# Fitting a nanobody to a mixed surface on an enoyl-CoA hydratase

The chemical problem at this site is that small nonpolar side chains sit among charged and polar ones. Two valines on β-strands offer a little surface to bury, but nearby lysines, carboxylates and amides give up their water at a price. The target is an (R)-specific enoyl-CoA hydratase from the Terrabacteria group, and the binder is a nanobody.

Target sequence: MIGKTINEINVGDKASQVVEIKEENVETFGKITNDFNPIHFDSDYAAKTIFKKRISHGMYVGSLFSKVFAKDLPGEGAIYIGQNFRFKRPVYFGDVIKAEVIVKELNIDRNRVYFDCVAYNQDNEIVITGEAEIMPPRKV

Starting nanobody: QVQLVESGGGLVQAGGSLRLSCAASGFISDNSNSYWYRQAPGKEREWVAAIVSDGSTKEYADSVKGRFTISRDNAKNTVYLQMNSLKPEDTAVYYCYVVDKTKYWGQGTQVTVSA

A model of the two together, with the target as the first chain:
Amino acid sequence: MIGKTINEINVGDKASQVVEIKEENVETFGKITNDFNPIHFDSDYAAKTIFKKRISHGMYVGSLFSKVFAKDLPGEGAIYIGQNFRFKRPVYFGDVIKAEVIVKELNIDRNRVYFDCVAYNQDNEIVITGEAEIMPPRKV
Amino acid sequence: QVQLVESGGGLVQAGGSLRLSCAASGFISDNSNSYWYRQAPGKEREWVAAIVSDGSTKEYADSVKGRFTISRDNAKNTVYLQMNSLKPEDTAVYYCYVVDKTKYWGQGTQVTVSA
């Protein structure tokens, strides 16, 4: 189903997804990106750091906003223009992450929607903050 | 302080159904998220399902997806877990977990699925 056009979107609209961070998915992300930093893969290495256990790649967790734009808000036909992230807390294997996007601003003339992006763990602690610029689909 | 009371556990044959309830005795903010976890004997506690405060987003562990449904009734301040097509592997103590400014765990309810 074609997603929302800019005229169907309001400031304050929101959507989210929830994903459990599984070791196998972090391993897959590392393999496809060639990011083999031992903090993500080597338990002995991680035990010697301030994290004490292996952590997910921050960029894997950040990628969770992408489905929300593509499927939920605006939905199908949306084009990802830009994104920034700040990584606030480590994410461990088994954490349950809510990635939430909230419409902050609309530019109707340019057909752009600007989002605040926040990801939370199962303890309601912020793990990512960020912003996104999205081009919603047009009615033709 | 919020207290969470789970109910609806019990013994059921494989293929059967149970509905778990988690009733909160105090205020739960409209920003709270609710979760179900379970712990089988000798195993780590594992996540089962989550529902966001307004019910708009629900998600499940792969092992229960398609069989379990999480829901909430705001009027009753209650979260439910409908468990269908139960398997012996679902045998565990099920815990309700609710987070607002404070983290709340229920005491758990036993679910036993016989072959």

Numbering runs sequentially along each chain and follows no antibody scheme. All structures and binding effects here are computed, so take them as plausible estimates, not measurements. The starting nanobody has no reliable placement on the target and serves initially as the best design so far.

## Design 1: Tyr97Ser

Tyr97Ser, in the binder's CDR3, is predicted to weaken binding. It keeps a hydroxyl but gives up an aromatic ring and much of the side chain's reach. Neither version docks convincingly, so no particular contact can be blamed.

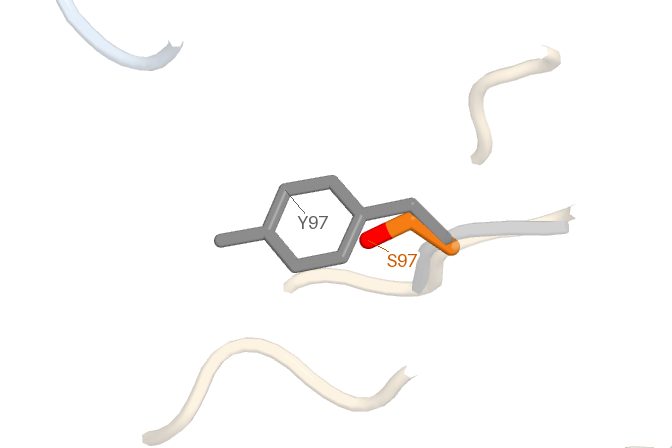
Tyr97Ser with the old binder laid onto the new pose, the old side chain gray and the new one orange; target residues are blue in close-ups, but none is near enough here. The close-ups each come from a single predicted structure, whose polar contacts are dashed; the text counts only contacts that most of the models share.

## Design 2: Thr57Val/Asp100Thr

The pair Thr57Val/Asp100Thr is computed to be unfavorable against the starting design. The binder loses a hydroxyl in CDR2 and a negative charge in CDR3. Lower polarity can help a surface that becomes buried, but this one finds no dependable place on the target.

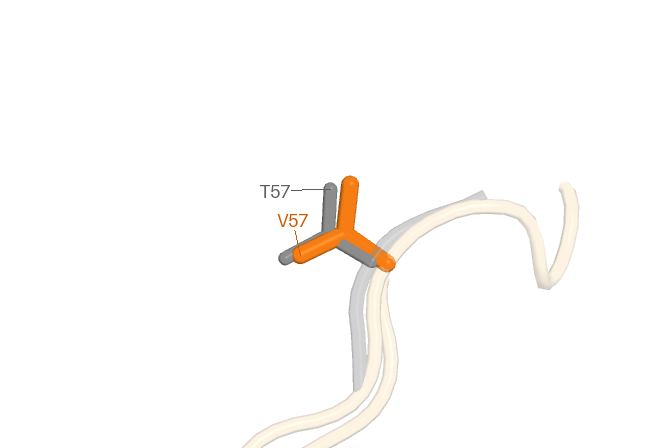
Thr57Val with the old binder laid onto the new pose and no target residue close enough to draw.

## Design 3: Val99Lys

With Val99Lys, the modelled interface deteriorates. A compact hydrophobic residue in CDR3 becomes long, flexible and positive. Although the target has carboxylates to offer, the added charge does not produce a settled orientation.

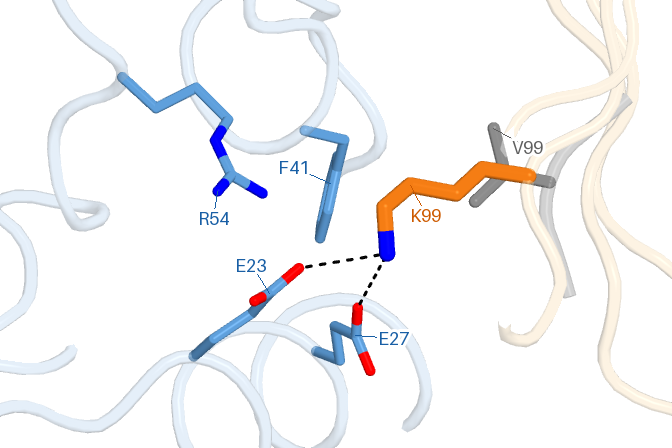
Val99Lys with the old binder laid onto the new pose, beside target Glu23, Glu27, Phe41 and Arg54.

## Design 4: Tyr35Pro/Asp54Pro

Tyr35Pro/Asp54Pro, spanning CDR1 and CDR2, is predicted to destabilize the complex. Proline restricts the backbone and removes its amide hydrogen, so either replacement could distort the binder. That remains a guess, since docking is uncertain before and after.

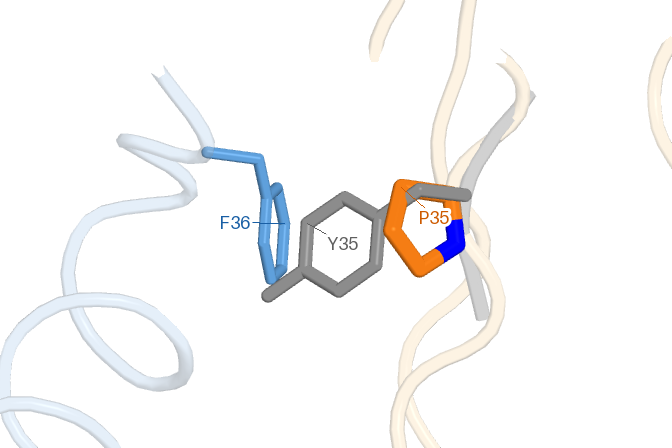
Tyr35Pro with the old binder laid onto the new pose, near target Phe36.

## Design 5: Tyr35Leu/Thr57Asn

Combining Tyr35Leu/Thr57Asn is predicted to weaken binding. Leucine keeps hydrophobic bulk in CDR1 without the ring or hydroxyl, while asparagine brings an amide to CDR2. There is again no trustworthy pose from which to read a cause.

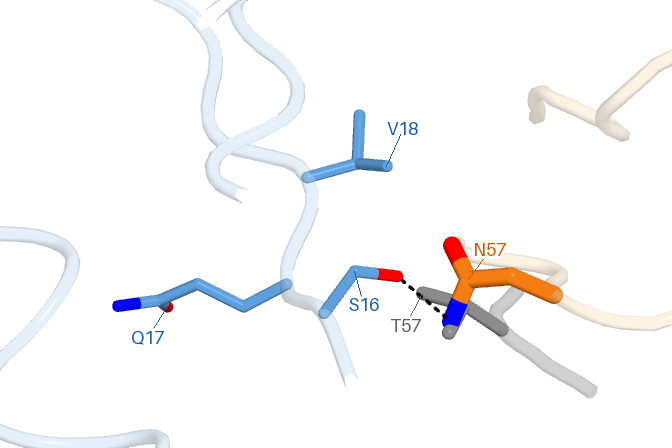
Thr57Asn with target Ser16, Gln17 and Val18.

## Design 6: Lys101Thr

The CDR3 replacement Lys101Thr is computed to be unfavorable. Shortening the side chain and removing its charge leaves the placement unresolved, so contacts explain nothing here. The starting sequence remains the best design so far.

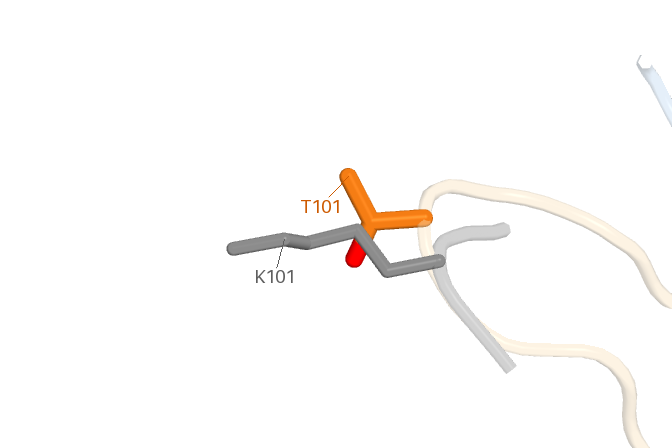
Lys101Thr, with no target residue within drawing distance.

## Design 7: Val52Tyr/Ser53Gly

With Val52Tyr/Ser53Gly in CDR2, the modelled interface improves greatly, and both replacements are carried forward. The nanobody now takes a defined position, with its Tyr52 lying against target Val18 and Lys98. A tyrosine suits such a spot, because its broad ring can cover both a valine and the hydrocarbon stem of a lysine while its hydroxyl tolerates water.

Binder Gly53 makes no lasting contact with the target. It may let the loop bend so that the ring can settle, but the two replacements arrive together and neither can claim the gain alone.

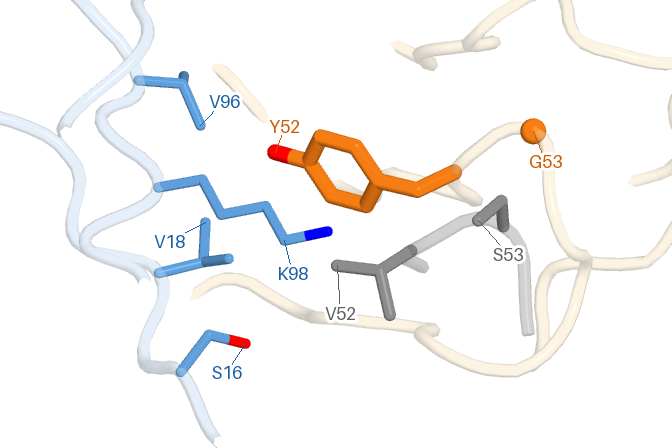
Val52Tyr/Ser53Gly with target Ser16, Val18, Val96 and Lys98.

## Design 8: Ser34Ala

Adding Ser34Ala in CDR1 is predicted to strengthen binding, which makes this the best design so far. Neither serine nor alanine holds a contact with the target. The differences appear in the binder's framework, where Asp62 gains a salt bridge to target Lys22 and Trp47 loses its contact with target Val18.

The effect therefore looks indirect. Removing the hydroxyl may alter packing within the nanobody and shift how it sits on the target.

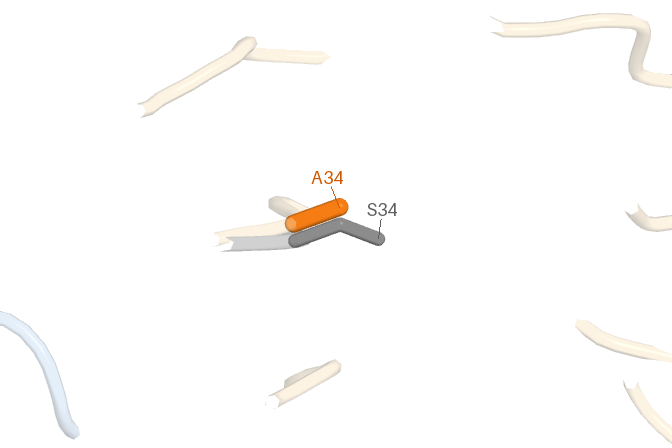
Ser34Ala, with no target residue near enough to appear.

## Design 9: Tyr52Val/Thr102Gly

Tyr52Val/Thr102Gly is predicted to destabilize the complex severely and is dropped. The restored valine still touches target Val18 and Lys98, and binder position 102, in CDR3, has no steady partner in either form. New contacts even appear: binder Asn33 hydrogen-bonds to target Asn124, and binder Tyr35 and Thr57 meet target Val96 and Val18, respectively.

These contacts do not account for the loss. Valine may cover the patch less fully than tyrosine, or glycine may loosen CDR3. Either way, touching more residues does not guarantee a better prediction.

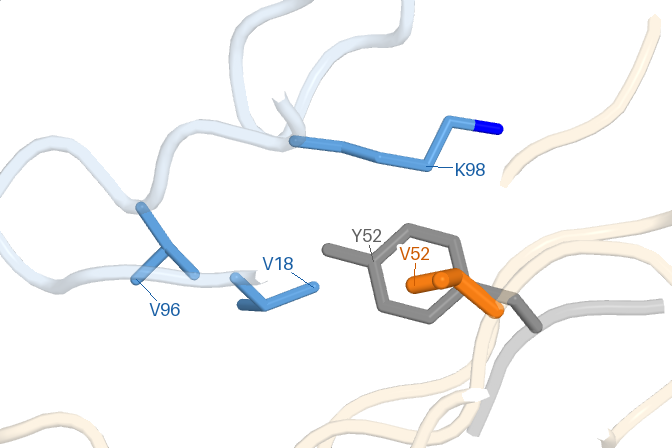
Tyr52Val with target Val18, Val96 and Lys98.

## Design 10: Tyr52Trp

On its own, Tyr52Trp is computed to be strongly unfavorable. Where tyrosine rests on target Val18 and Lys98, tryptophan leaves the whole nanobody without a reliable pose. Aromatic character is evidently not enough: the indole may be too wide for the space, or the phenolic hydroxyl may matter. The binder keeps Tyr52.

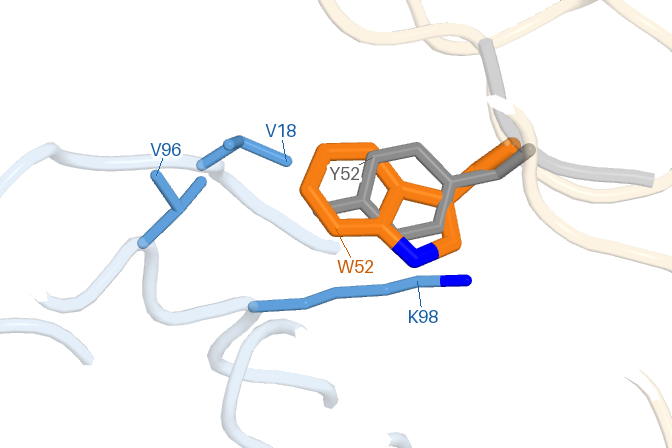
Tyr52Trp with target Val18, Val96 and Lys98.

## Design 11: Asp54Ser/Lys103Arg

The modelled interface deteriorates sharply with Asp54Ser/Lys103Arg. In CDR3, Lys103 lies against target Asp123, and arginine keeps that contact while adding salt bridges to target Asp123 and Glu125. Binder position 54 has no persistent contact before or after.

Elsewhere, the bridge from binder Asp62 to target Lys22 disappears and binder Trp47 returns to target Val18, reversing the shift seen with Ser34Ala. Arginine may pull the nanobody into a poorer orientation, or losing the aspartate's charge may be costly. Neither replacement is kept.

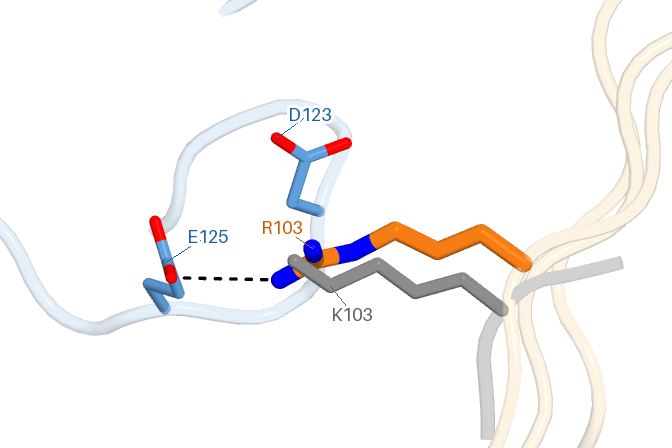
Lys103Arg with target Asp123 and Glu125.

## Design 12: Tyr35Arg/Glu59Met

Tyr35Arg/Glu59Met is predicted to weaken binding greatly. In the best design so far, binder Tyr35 leans on target Gln122 and hydrogen-bonds to its backbone, while Glu59 in CDR2 touches target Val18. After the replacements, docking becomes uncertain.

Arginine can donate hydrogen bonds, but it probably cannot mimic a hydroxyl held in place by a rigid ring. Methionine seems a reasonable neighbor for valine, though its effect cannot be separated here.

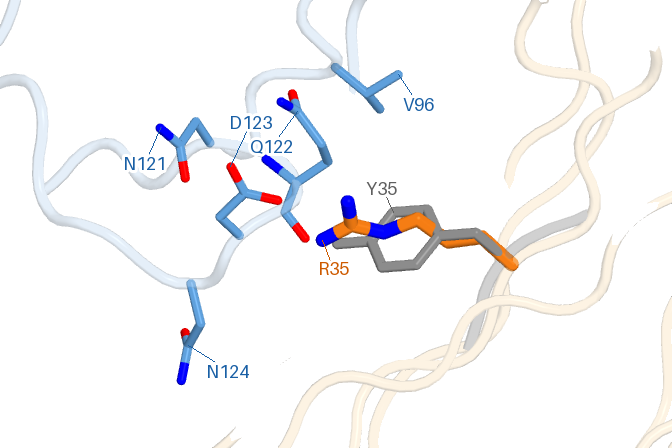
Tyr35Arg laid onto the earlier design's pose, with target Val96 and Asn121 through Asn124.

## Design 13: Asp100Val/Lys103Tyr

The CDR3 pair Asp100Val/Lys103Tyr is computed to be highly unfavorable. Beforehand, binder Asp100 only grazes target Asn124 and binder Lys103 rests against target Asp123. Afterward, no convincing pose remains. Exchanging two charged side chains for more hydrophobic ones plausibly suits this polar, acidic target loop poorly, although either replacement could dominate.

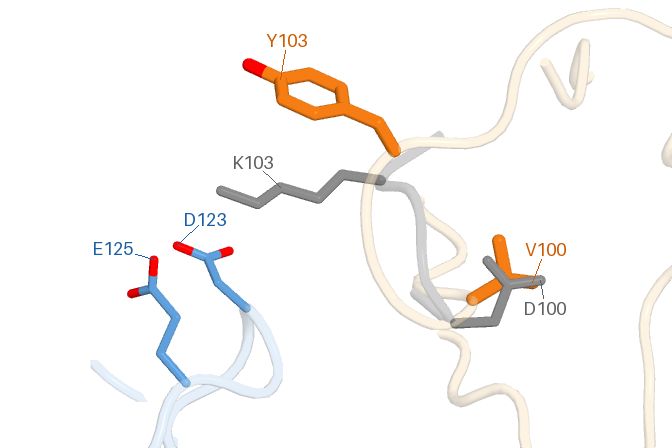
Asp100Val/Lys103Tyr laid onto the earlier design's pose, with target Asp123 and Glu125.

## Design 14: Tyr97Ser

Tyr97Ser, now made in the background of design 8, is predicted to destabilize the complex greatly. This time there are contacts to interpret: binder Tyr97 presses against target Gln122 and hydrogen-bonds to target Asp123. With serine, the defined placement is lost, presumably because a short side chain can neither cover the glutamine nor carry its hydroxyl out to the aspartate. Tyrosine stays.

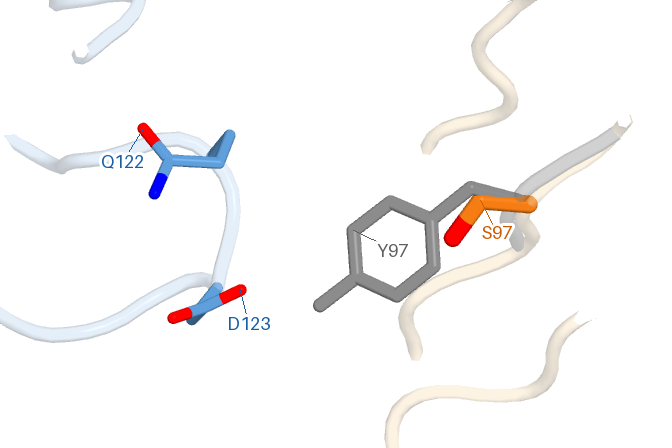
Tyr97Ser laid onto the earlier design's pose, with target Gln122 and Asp123.

## Design 15: Asp30Ser/Lys58Ile

Asp30Ser/Lys58Ile is predicted to stabilize the complex, and both replacements are kept. Neither binder position, one in CDR1 and one in CDR2, engages the target steadily before or after, so direct contacts offer no explanation. Removing one negative and one positive group leaves the net charge unchanged. Local electrostatics or backbone preferences may be responsible.

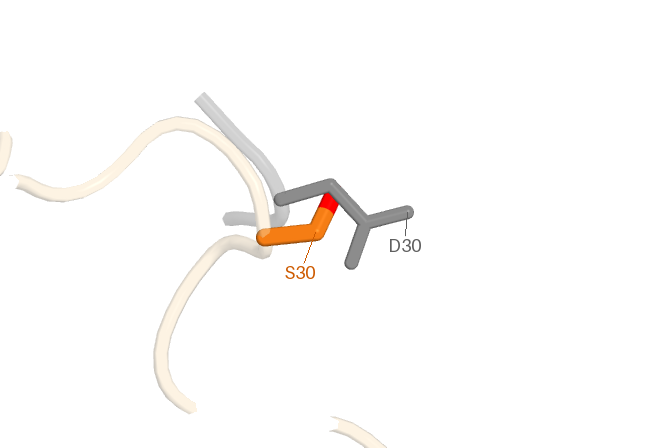
Asp30Ser, with no target residue close enough to show.

## What this target asks of a binder

The overall best is design 15, which carries Asp30Ser/Ser34Ala/Val52Tyr/Ser53Gly/Lys58Ile. It has a confidently modelled interface and is predicted to bind far better than the start.

Final nanobody: QVQLVESGGGLVQAGGSLRLSCAASGFISSNSNAYWYRQAPGKEREWVAAIYGDGSTIEYADSVKGRFTISRDNAKNTVYLQMNSLKPEDTAVYYCYVVDKTKYWGQGTQVTVSA

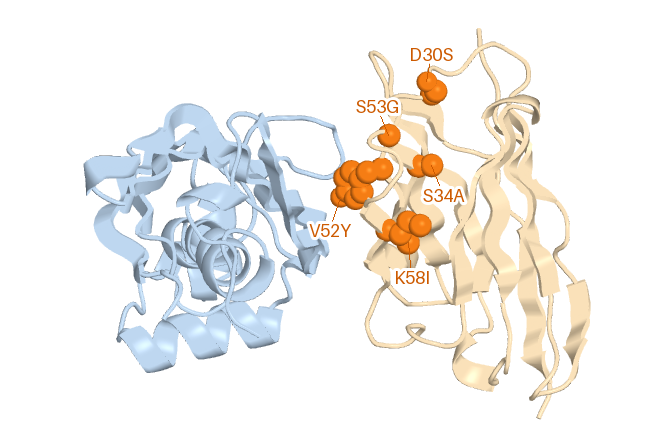
The whole final complex, with the target pale blue, the binder pale orange and the side chains that differ from the start as orange spheres.

The predictions favor tyrosines that cover both the strands and the neighboring loop. On the strands, binder Tyr52 lies over target Val18 and Lys98, supported by binder Glu59 against target Val18 and framework Trp47 against target Glu20 and Val96. At the loop, binder Tyr35 and Tyr97 both meet target Gln122, hydrogen-bonding to its backbone and to target Asp123, respectively. Single replacements support tyrosine at positions 52 and 97, whereas position 35 is only changed in pairs.

Around these rings, the favored arrangement is complementary charge. In the final model, binder Asp54 and Asp62 form salt bridges with target Lys98 and Lys22, respectively, and binder Lys103 sits against target Asp123. Away from direct contact, the predictions favor binder Ala34, while Gly53, Ser30 and Ile58 are supported only as members of pairs.

The predictions argue against enlarging binder Tyr52 to tryptophan, shortening Tyr97 to serine, or making the CDR3 face toward the acidic loop more hydrophobic. They also favor judging the interface as a whole, since a design can gain salt bridges in one place and still be computed to be much worse.